# Designing a minibinder against ribonuclease P protein

A lysine near one end of a short target helix stood out at this site, with both acidic side chains and backbone groups of the starting binder gathered around it. It belonged to the protein component of ribonuclease P from Alphaproteobacteria, or possibly to one domain of that protein. The binder was a helical miniprotein of 94 residues.

Target sequence: MIHLQHRADFLRAAKAPYAARTGVVVQARPREDDSSDIRVGFTATKKVGNAVVRNRVKRRLREAARSLLPDLGRPGHDYVFIARAGTFDRPWQALLDDVKAALIRLGANKPARAEP

Starting binder sequence: NSEKEDKKYFRKLKRMVKRILRKDENAAGFEIAEAVKEFLDKYYPERYAKRYRKKGDVNKYEVKFEIIEVLVEQVEEDPEYAEEFKVVIKEILQ

In silico complex, binder last:
Amino acid sequence: MIHLQHRADFLRAAKAPYAARTGVVVQARPREDDSSDIRVGFTATKKVGNAVVRNRVKRRLREAARSLLPDLGRPGHDYVFIARAGTFDRPWQALLDDVKAALIRLGANKPARAEP
Amino acid sequence: NSEKEDKKYFRKLKRMVKRILRKDENAAGFEIAEAVKEFLDKYYPERYAKRYRKKGDVNKYEVKFEIIEVLVEQVEEDPEYAEEFKVVIKEILQ
């Protein structure tokens, strides 16, 4: 997997469509470059936990993404996987299902319309 | 109900940012990021994250706050992106 290299990429992904599940929030940003590469970023805020907790939740999301992006990732997109508090203790199959469902929703080309 | 409460805080955050920009449309992005961080720390402490562990449902206002939290932390780690944060936060709070 090719990882995001710059903080600006994370900021730009925040404006992109997203899908949220109990164990993850996934953002999918189409790039306007010539590359078909799928690029990935993983993040967990300090409100998720300490450094040990944040490293574990990011590792779990990275393994889930490695398993699912080859089949469900869209070429030329940046994906950001945001850990939630639930990511740490979520049963592995449930976390995989969360990531899968989020990626499927984002692949349906549905806009993340703002509904209050 | 936690969704109704979260909606009220989301509206408060939106009004706060709107008020800052109404006073000075050229307000610096780092000032906005600091105000947003203070708001989040005051109204969305760590217990908010623990609440999500116990629920199966996903509240859209909770998710928006989680996204905003990520952005604030990016600016804290690299202030040169504060002006891009200003653009992004305005779109999120729309």

Every structure and binding verdict here came from computation, not from measurement.

The lysine was the target's Lys47, approached by binder helices 2 and 3. Helix 3 also crossed the target's strands at Tyr18, Ala20, Val25, Thr43 and Ile82, while helix 4 lay against the target helix running from Arg7 to Lys15. Each round changed the binder and compared the result with the working design, the best so far.

## Round 1: p.Tyr44Phe + p.Glu73Asp + p.Glu84Ser

Predicted affinity was lower with these changes in helices 2, 3 and 4. Binder residue 44 lost its backbone hydrogen bond to the target's Lys47, and Ser84, short and uncharged, gave up the salt bridge to the target's Arg12. Asp73 kept its predecessor's contacts and added a hydrogen bond to the target's Thr45. The losses probably outweighed the gains, though no single change could be blamed.

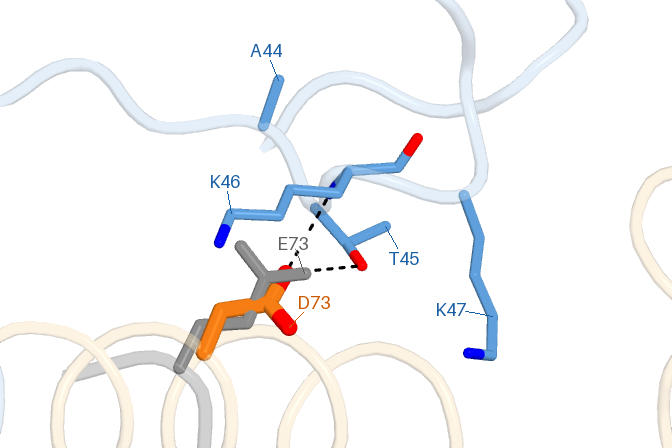
The site of p.Glu73Asp beside target Thr45, Lys46 and Lys47, with the old side chain gray, the new one orange and target residues blue. These views use one predicted model apiece and draw its polar contacts as dashes; the text goes by what most predictions agree on, which may be fewer bonds.

## Round 2: p.Leu40Phe + p.Glu69Arg + p.Val70Asp

This combination was expected to hurt badly. In helix 3, Arg69 replaced a salt bridge to the target's Lys47 with a nearby like charge, and helix 2 lost its links to that lysine through residues 40 and 41. Asp70 hydrogen-bonded to the target's Thr43 but abandoned the valine's packing against Ile82. Repulsion and a charge on a nonpolar patch were both plausible costs.

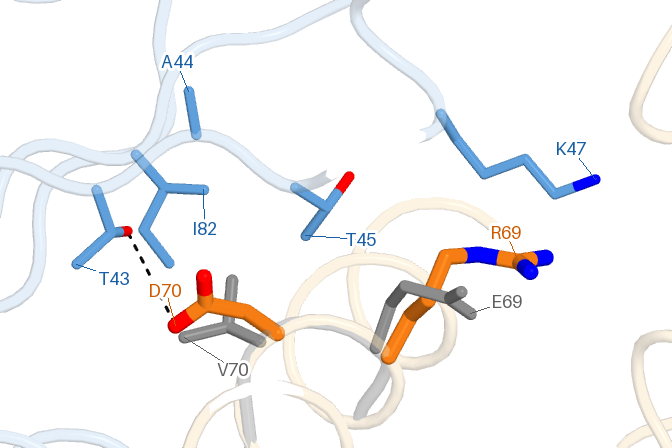
The changes p.Val70Asp and p.Glu69Arg near target Thr43, Thr45, Lys47 and Ile82.

## Round 3: p.Lys60Gly + p.Val63Phe + p.Ile67Tyr

Predicted affinity fell steeply after these helix 3 changes, and the binder could no longer be placed reliably. Val63 and Ile67 had covered the target's Tyr18 and Val25, while Lys60 had had no lasting partner. Aromatic rings may have crowded that surface, or glycine may have weakened the helix.

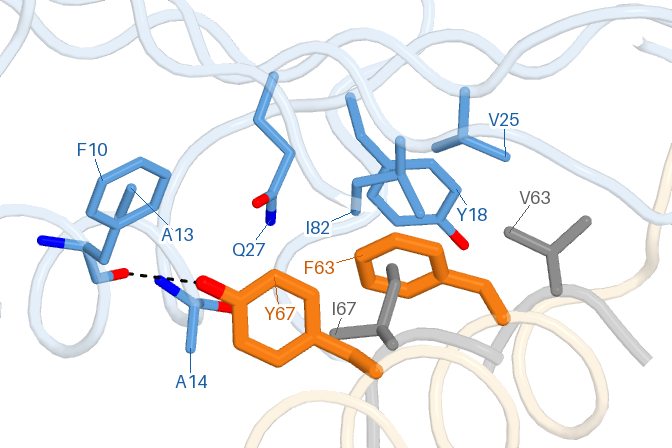
The changes p.Ile67Tyr and p.Val63Phe with target Ala14, Tyr18, Val25 and Gln27.

## Round 4: p.Tyr48Phe

Removing this helix 2 hydroxyl left predicted affinity about the same. The tyrosine had made no consistent contact, whereas the phenylalanine rested against the target's Lys47. That contact apparently added little, and the starting binder remained the working design.

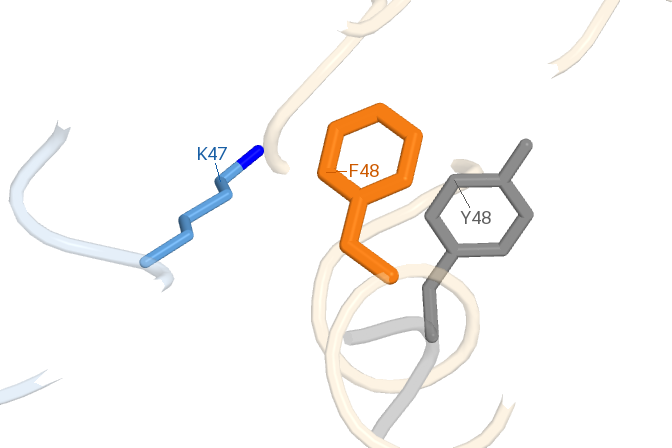
The site of p.Tyr48Phe next to target Lys47.

## Round 5: p.Leu71Ile

Predicted affinity was higher with isoleucine at this helix 3 position. Like leucine, it packed against the target's Leu11 and Ala14. Elsewhere, binder Ile92 reached the same alanine, and binder Leu40 lost its backbone hydrogen bond to the target's Lys47. Branching closer to the backbone may have let helices 3 and 4 settle more snugly. The change was carried into the working design.

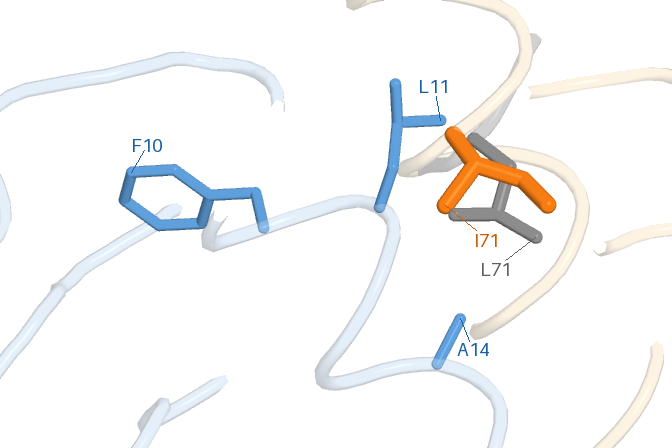
The site of p.Leu71Ile facing target Phe10, Leu11 and Ala14.

## Round 6: p.Tyr48Phe + p.Lys60Gln + p.Ile67Phe

These changes gave a much lower predicted affinity. Phe67 reached the target's Gln27 and Ile82 but left Ala14, as did binder Ile71 and Ile92. Phe48 had no stable contact, and residue 60 still only grazed the target's Tyr18. Disturbed packing around the alanine made the ring at 67 the likeliest cause, although it was not tested alone.

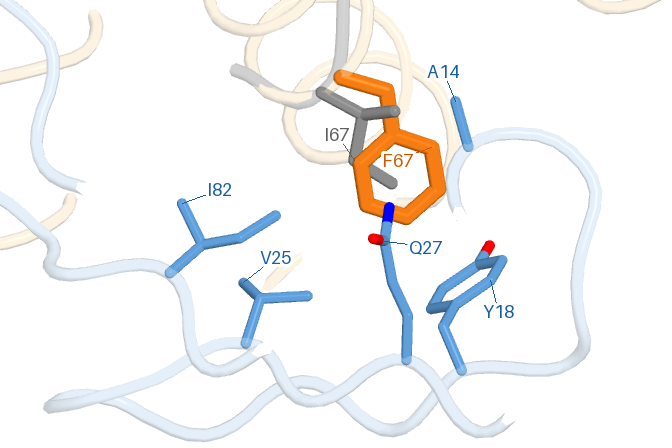
The site of p.Ile67Phe among target Ala14, Tyr18, Val25, Gln27 and Ile82.

## Round 7: p.Val58Asn + p.Tyr61Phe + p.Lys64Thr

Predicted affinity hardly moved. In the loop before helix 3, Asn58 stayed against the target's Ala20 and traded packing on Arg21 for a hydrogen bond to Arg84, perhaps an even exchange. Binder positions 61 and 64 had little or no contact before or after. None of the changes was kept.

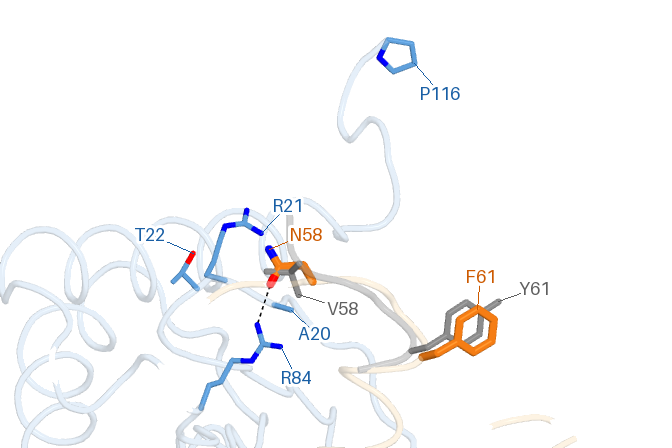
The changes p.Val58Asn and p.Tyr61Phe with target Ala20, Arg21, Thr22 and Arg84.

## Round 8: p.Val63Ile + p.Glu69Trp + p.Glu84Lys

A large drop in predicted affinity followed. Ile63 touched the same target residues as valine had. Trp69 and Lys84, however, removed salt bridges to the target's Lys47 and Arg12, respectively, and binder Gln74 slipped off the target's Phe10. Losing acids that faced such a basic surface was the most plausible explanation.

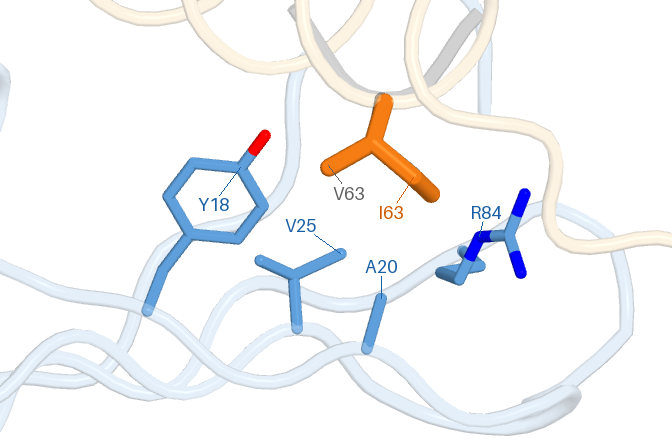
The site of p.Val63Ile against target Tyr18, Ala20, Val25 and Arg84.

## Round 9: p.Gln74Ile

This single helix 3 change was expected to hurt severely, and it left no trustworthy binding arrangement. The glutamine had hydrogen-bonded to the target's Arg7 while lying against Phe10. Isoleucine has no polar group to accept that bond, which suggested that nonpolar contact alone was insufficient here.

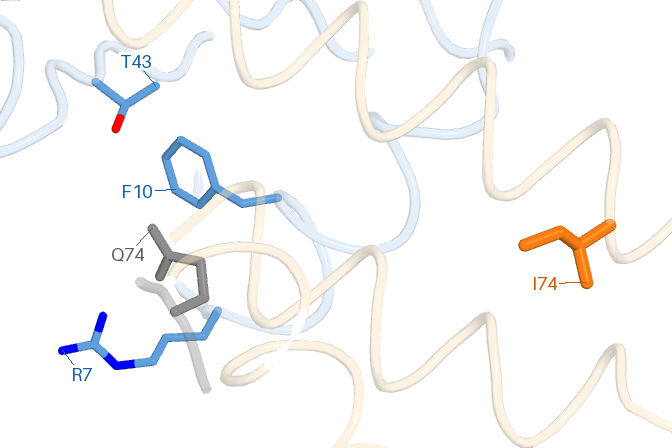
The p.Gln74Ile variant laid onto the earlier design's pose, with target Arg7, Phe10 and Thr43.

## Round 10: p.Ile67Arg

With arginine in the middle of helix 3, predicted affinity was far lower. It formed hydrogen bonds to the target's Tyr18 and the backbone of Ala14, but lost the isoleucine's packing on Ala14 and Val25. Binder Ile71 and Ile92 also left the alanine, and binder Glu91 lost its salt bridge to the target's Lys15. In this background, the new bonds apparently did not repay those losses.

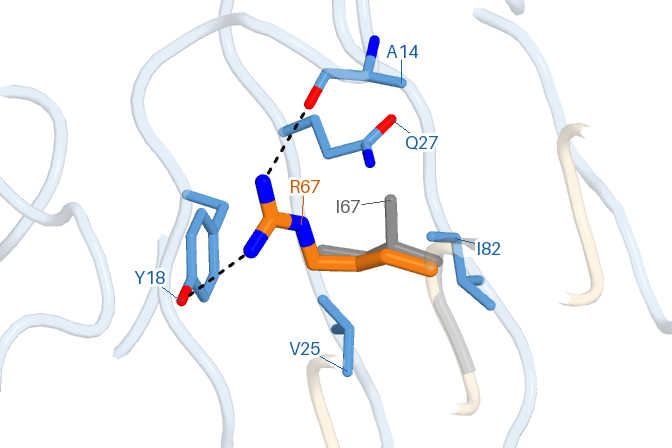
The site of p.Ile67Arg beside target Ala14, Tyr18 and Val25.

## Round 11: p.Glu84Phe

An aromatic ring at this helix 4 position was expected to hurt. Phenylalanine retained packing on the target's Leu11 and Arg12 and extended it to Ala8, but could not form the glutamate's salt bridge to Arg12. Made alone, the change suggested that charge pairing was worth more here than broader contact.

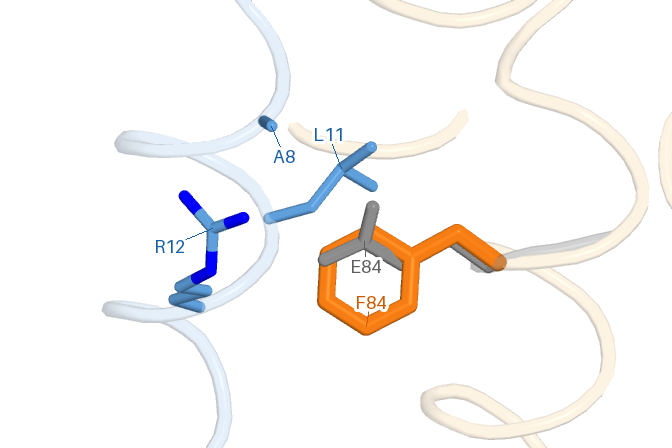
The site of p.Glu84Phe with target Ala8, Leu11 and Arg12.

## Round 12: p.Asp41Glu + p.Lys64Pro + p.Gln74Arg

Predicted affinity was much lower, and no dependable model of the complex emerged. Glu41 preserved the charge that had paired with the target's Lys47. Proline, replacing a lysine that scarcely reached the target, could have distorted helix 3, and Arg74 put a positive charge where glutamine had bonded to the target's Arg7. Either might have been enough.

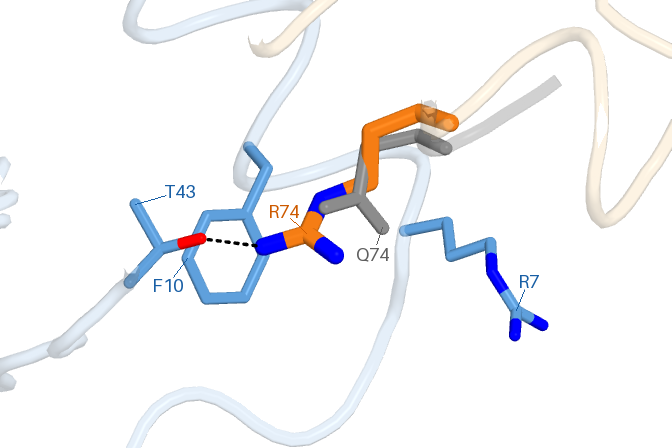
The site of p.Gln74Arg near target Arg7, Phe10 and Thr43.

## Round 13: p.Glu34Lys + p.Ile67Arg + p.Glu69Asp

Together, these changes left predicted affinity essentially level. Arg67 made the same bonds as in round 10, with the same losses around the target's Ala14. Asp69 kept the salt bridge to the target's Lys47 and added a hydrogen bond to Thr45, while Lys34 in helix 2 had no regular partner. The companion changes evidently offset the arginine, but the contacts did not establish how. The working design stayed as it was.

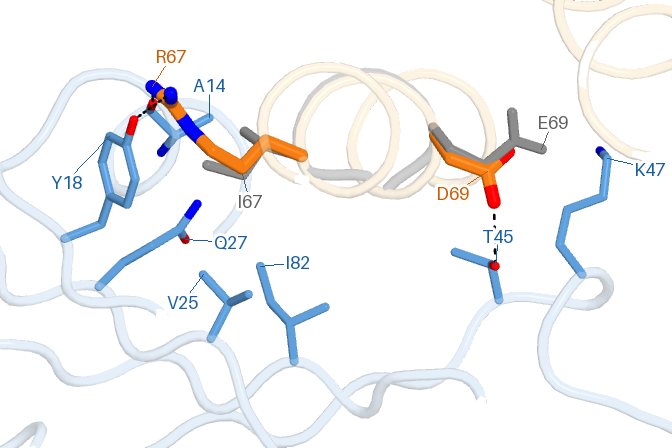
The changes p.Ile67Arg and p.Glu69Asp with target Ala14, Tyr18, Val25, Thr45 and Lys47.

## Round 14: p.Pro45Ser + p.Tyr48Phe + p.Gly56Val

These changes in helix 2 and the following loop were expected to help. None of the positions held a sustained target contact before or after, so direct contacts did not explain the gain. Binder Tyr44 newly packed on the target's Lys47, and binder Gln74 on the target's Arg7, possibly because replacing proline and glycine adjusted the backbone. All three changes entered the working design.

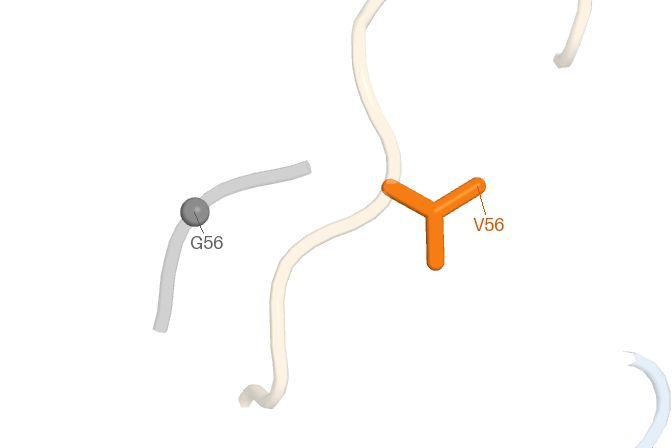
The site of p.Gly56Val, with the old binder laid onto the new pose and no target residue close enough to be drawn.

## Round 15: p.Glu34Lys + p.Tyr81Leu + p.Val88Thr

Predicted affinity rose with this set. In helix 4, Leu81 preserved the tyrosine's packing on the target's Arg7, Ala8 and Leu11, and Thr88 preserved the valine's on Leu11 and Lys15. Lys34 had no steady contact, while binder Glu84 gained packing on the target's Arg12. A smaller residue at 81 may have seated the helix better, but the credit could not be divided. All three were carried forward.

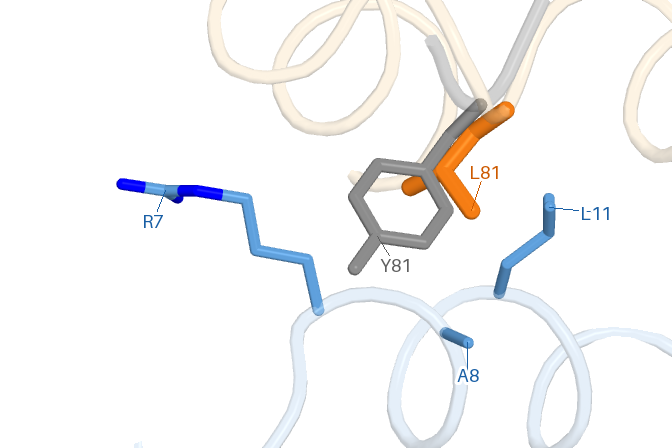
The site of p.Tyr81Leu against target Arg7, Ala8 and Leu11.

## Round 16: p.Val58Asn + p.Val63Thr + p.Gln74Ile

This variant had a far lower predicted affinity and no reliable placement on the target. Ile74 had done the same alone and probably sufficed again. The effects of Asn58, tolerated in round 7, and of a polar Thr63 facing the target's Tyr18, Ala20 and Val25 could not be separated from it.

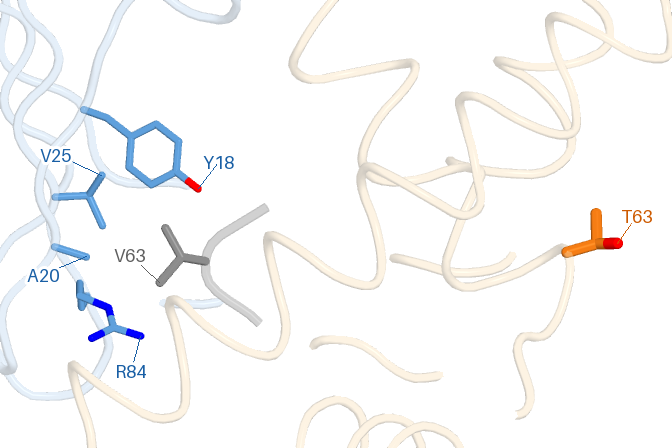
The p.Val63Thr variant laid onto the earlier design's pose, with target Tyr18, Ala20, Val25 and Arg84.

## The resulting design

The best design came from round 15 and carried p.Glu34Lys + p.Pro45Ser + p.Tyr48Phe + p.Gly56Val + p.Leu71Ile + p.Tyr81Leu + p.Val88Thr. Its predicted affinity was far higher than that of the starting binder, and its interface was modelled with confidence.

Final binder sequence: NSEKEDKKYFRKLKRMVKRILRKDENAAGFEIAKAVKEFLDKYYSERFAKRYRKKVDVNKYEVKFEIIEVIVEQVEEDPELAEEFKVTIKEILQ

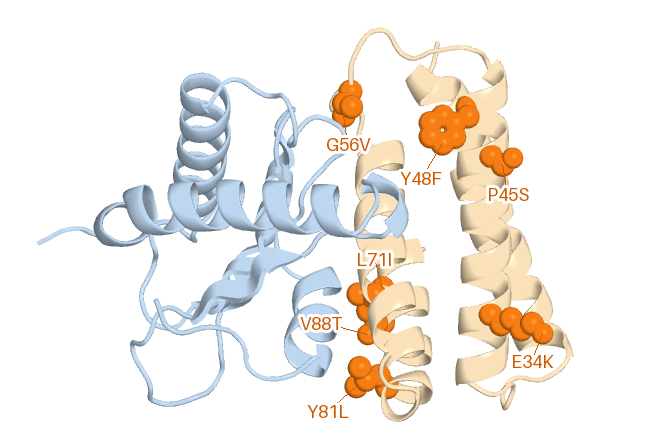
The whole final complex, with the target pale blue, the binder pale orange and side chains that differ from the start as orange spheres.

## What this target wants from a binder

The predictions favored a compact aliphatic stripe on binder helix 3. Val63 and Ile67 covered the target's Tyr18 and Val25, Val70 met its Thr43, Thr45 and Ile82, and Ile71 met its Leu11 and Ala14. On helix 4, binder Leu81, Thr88 and Ile92 completed the packing against that target helix. Beside the stripe, the models favored glutamine at binder position 74, bonding to the target's Arg7 and lying against Phe10.

Around this core, the favored design paired acids with the target's basic residues: binder Asp41 and Glu69 with Lys47, Glu62 and Glu66 with Arg84, Glu84 with Arg12, and Glu91 with Lys15. Of these, binder position 84 had the most direct support.

The predictions argued against replacing Gln74 or removing the acid at binder position 69 or 84. Aromatic rings at 63 or 67 and aspartate at 70 also fared poorly, though only in combinations, and arginine at 67 was tolerated only with accompanying changes. Extra hydrogen bonds or wider contact were no guarantee of higher predicted affinity when they displaced existing packing or a salt bridge.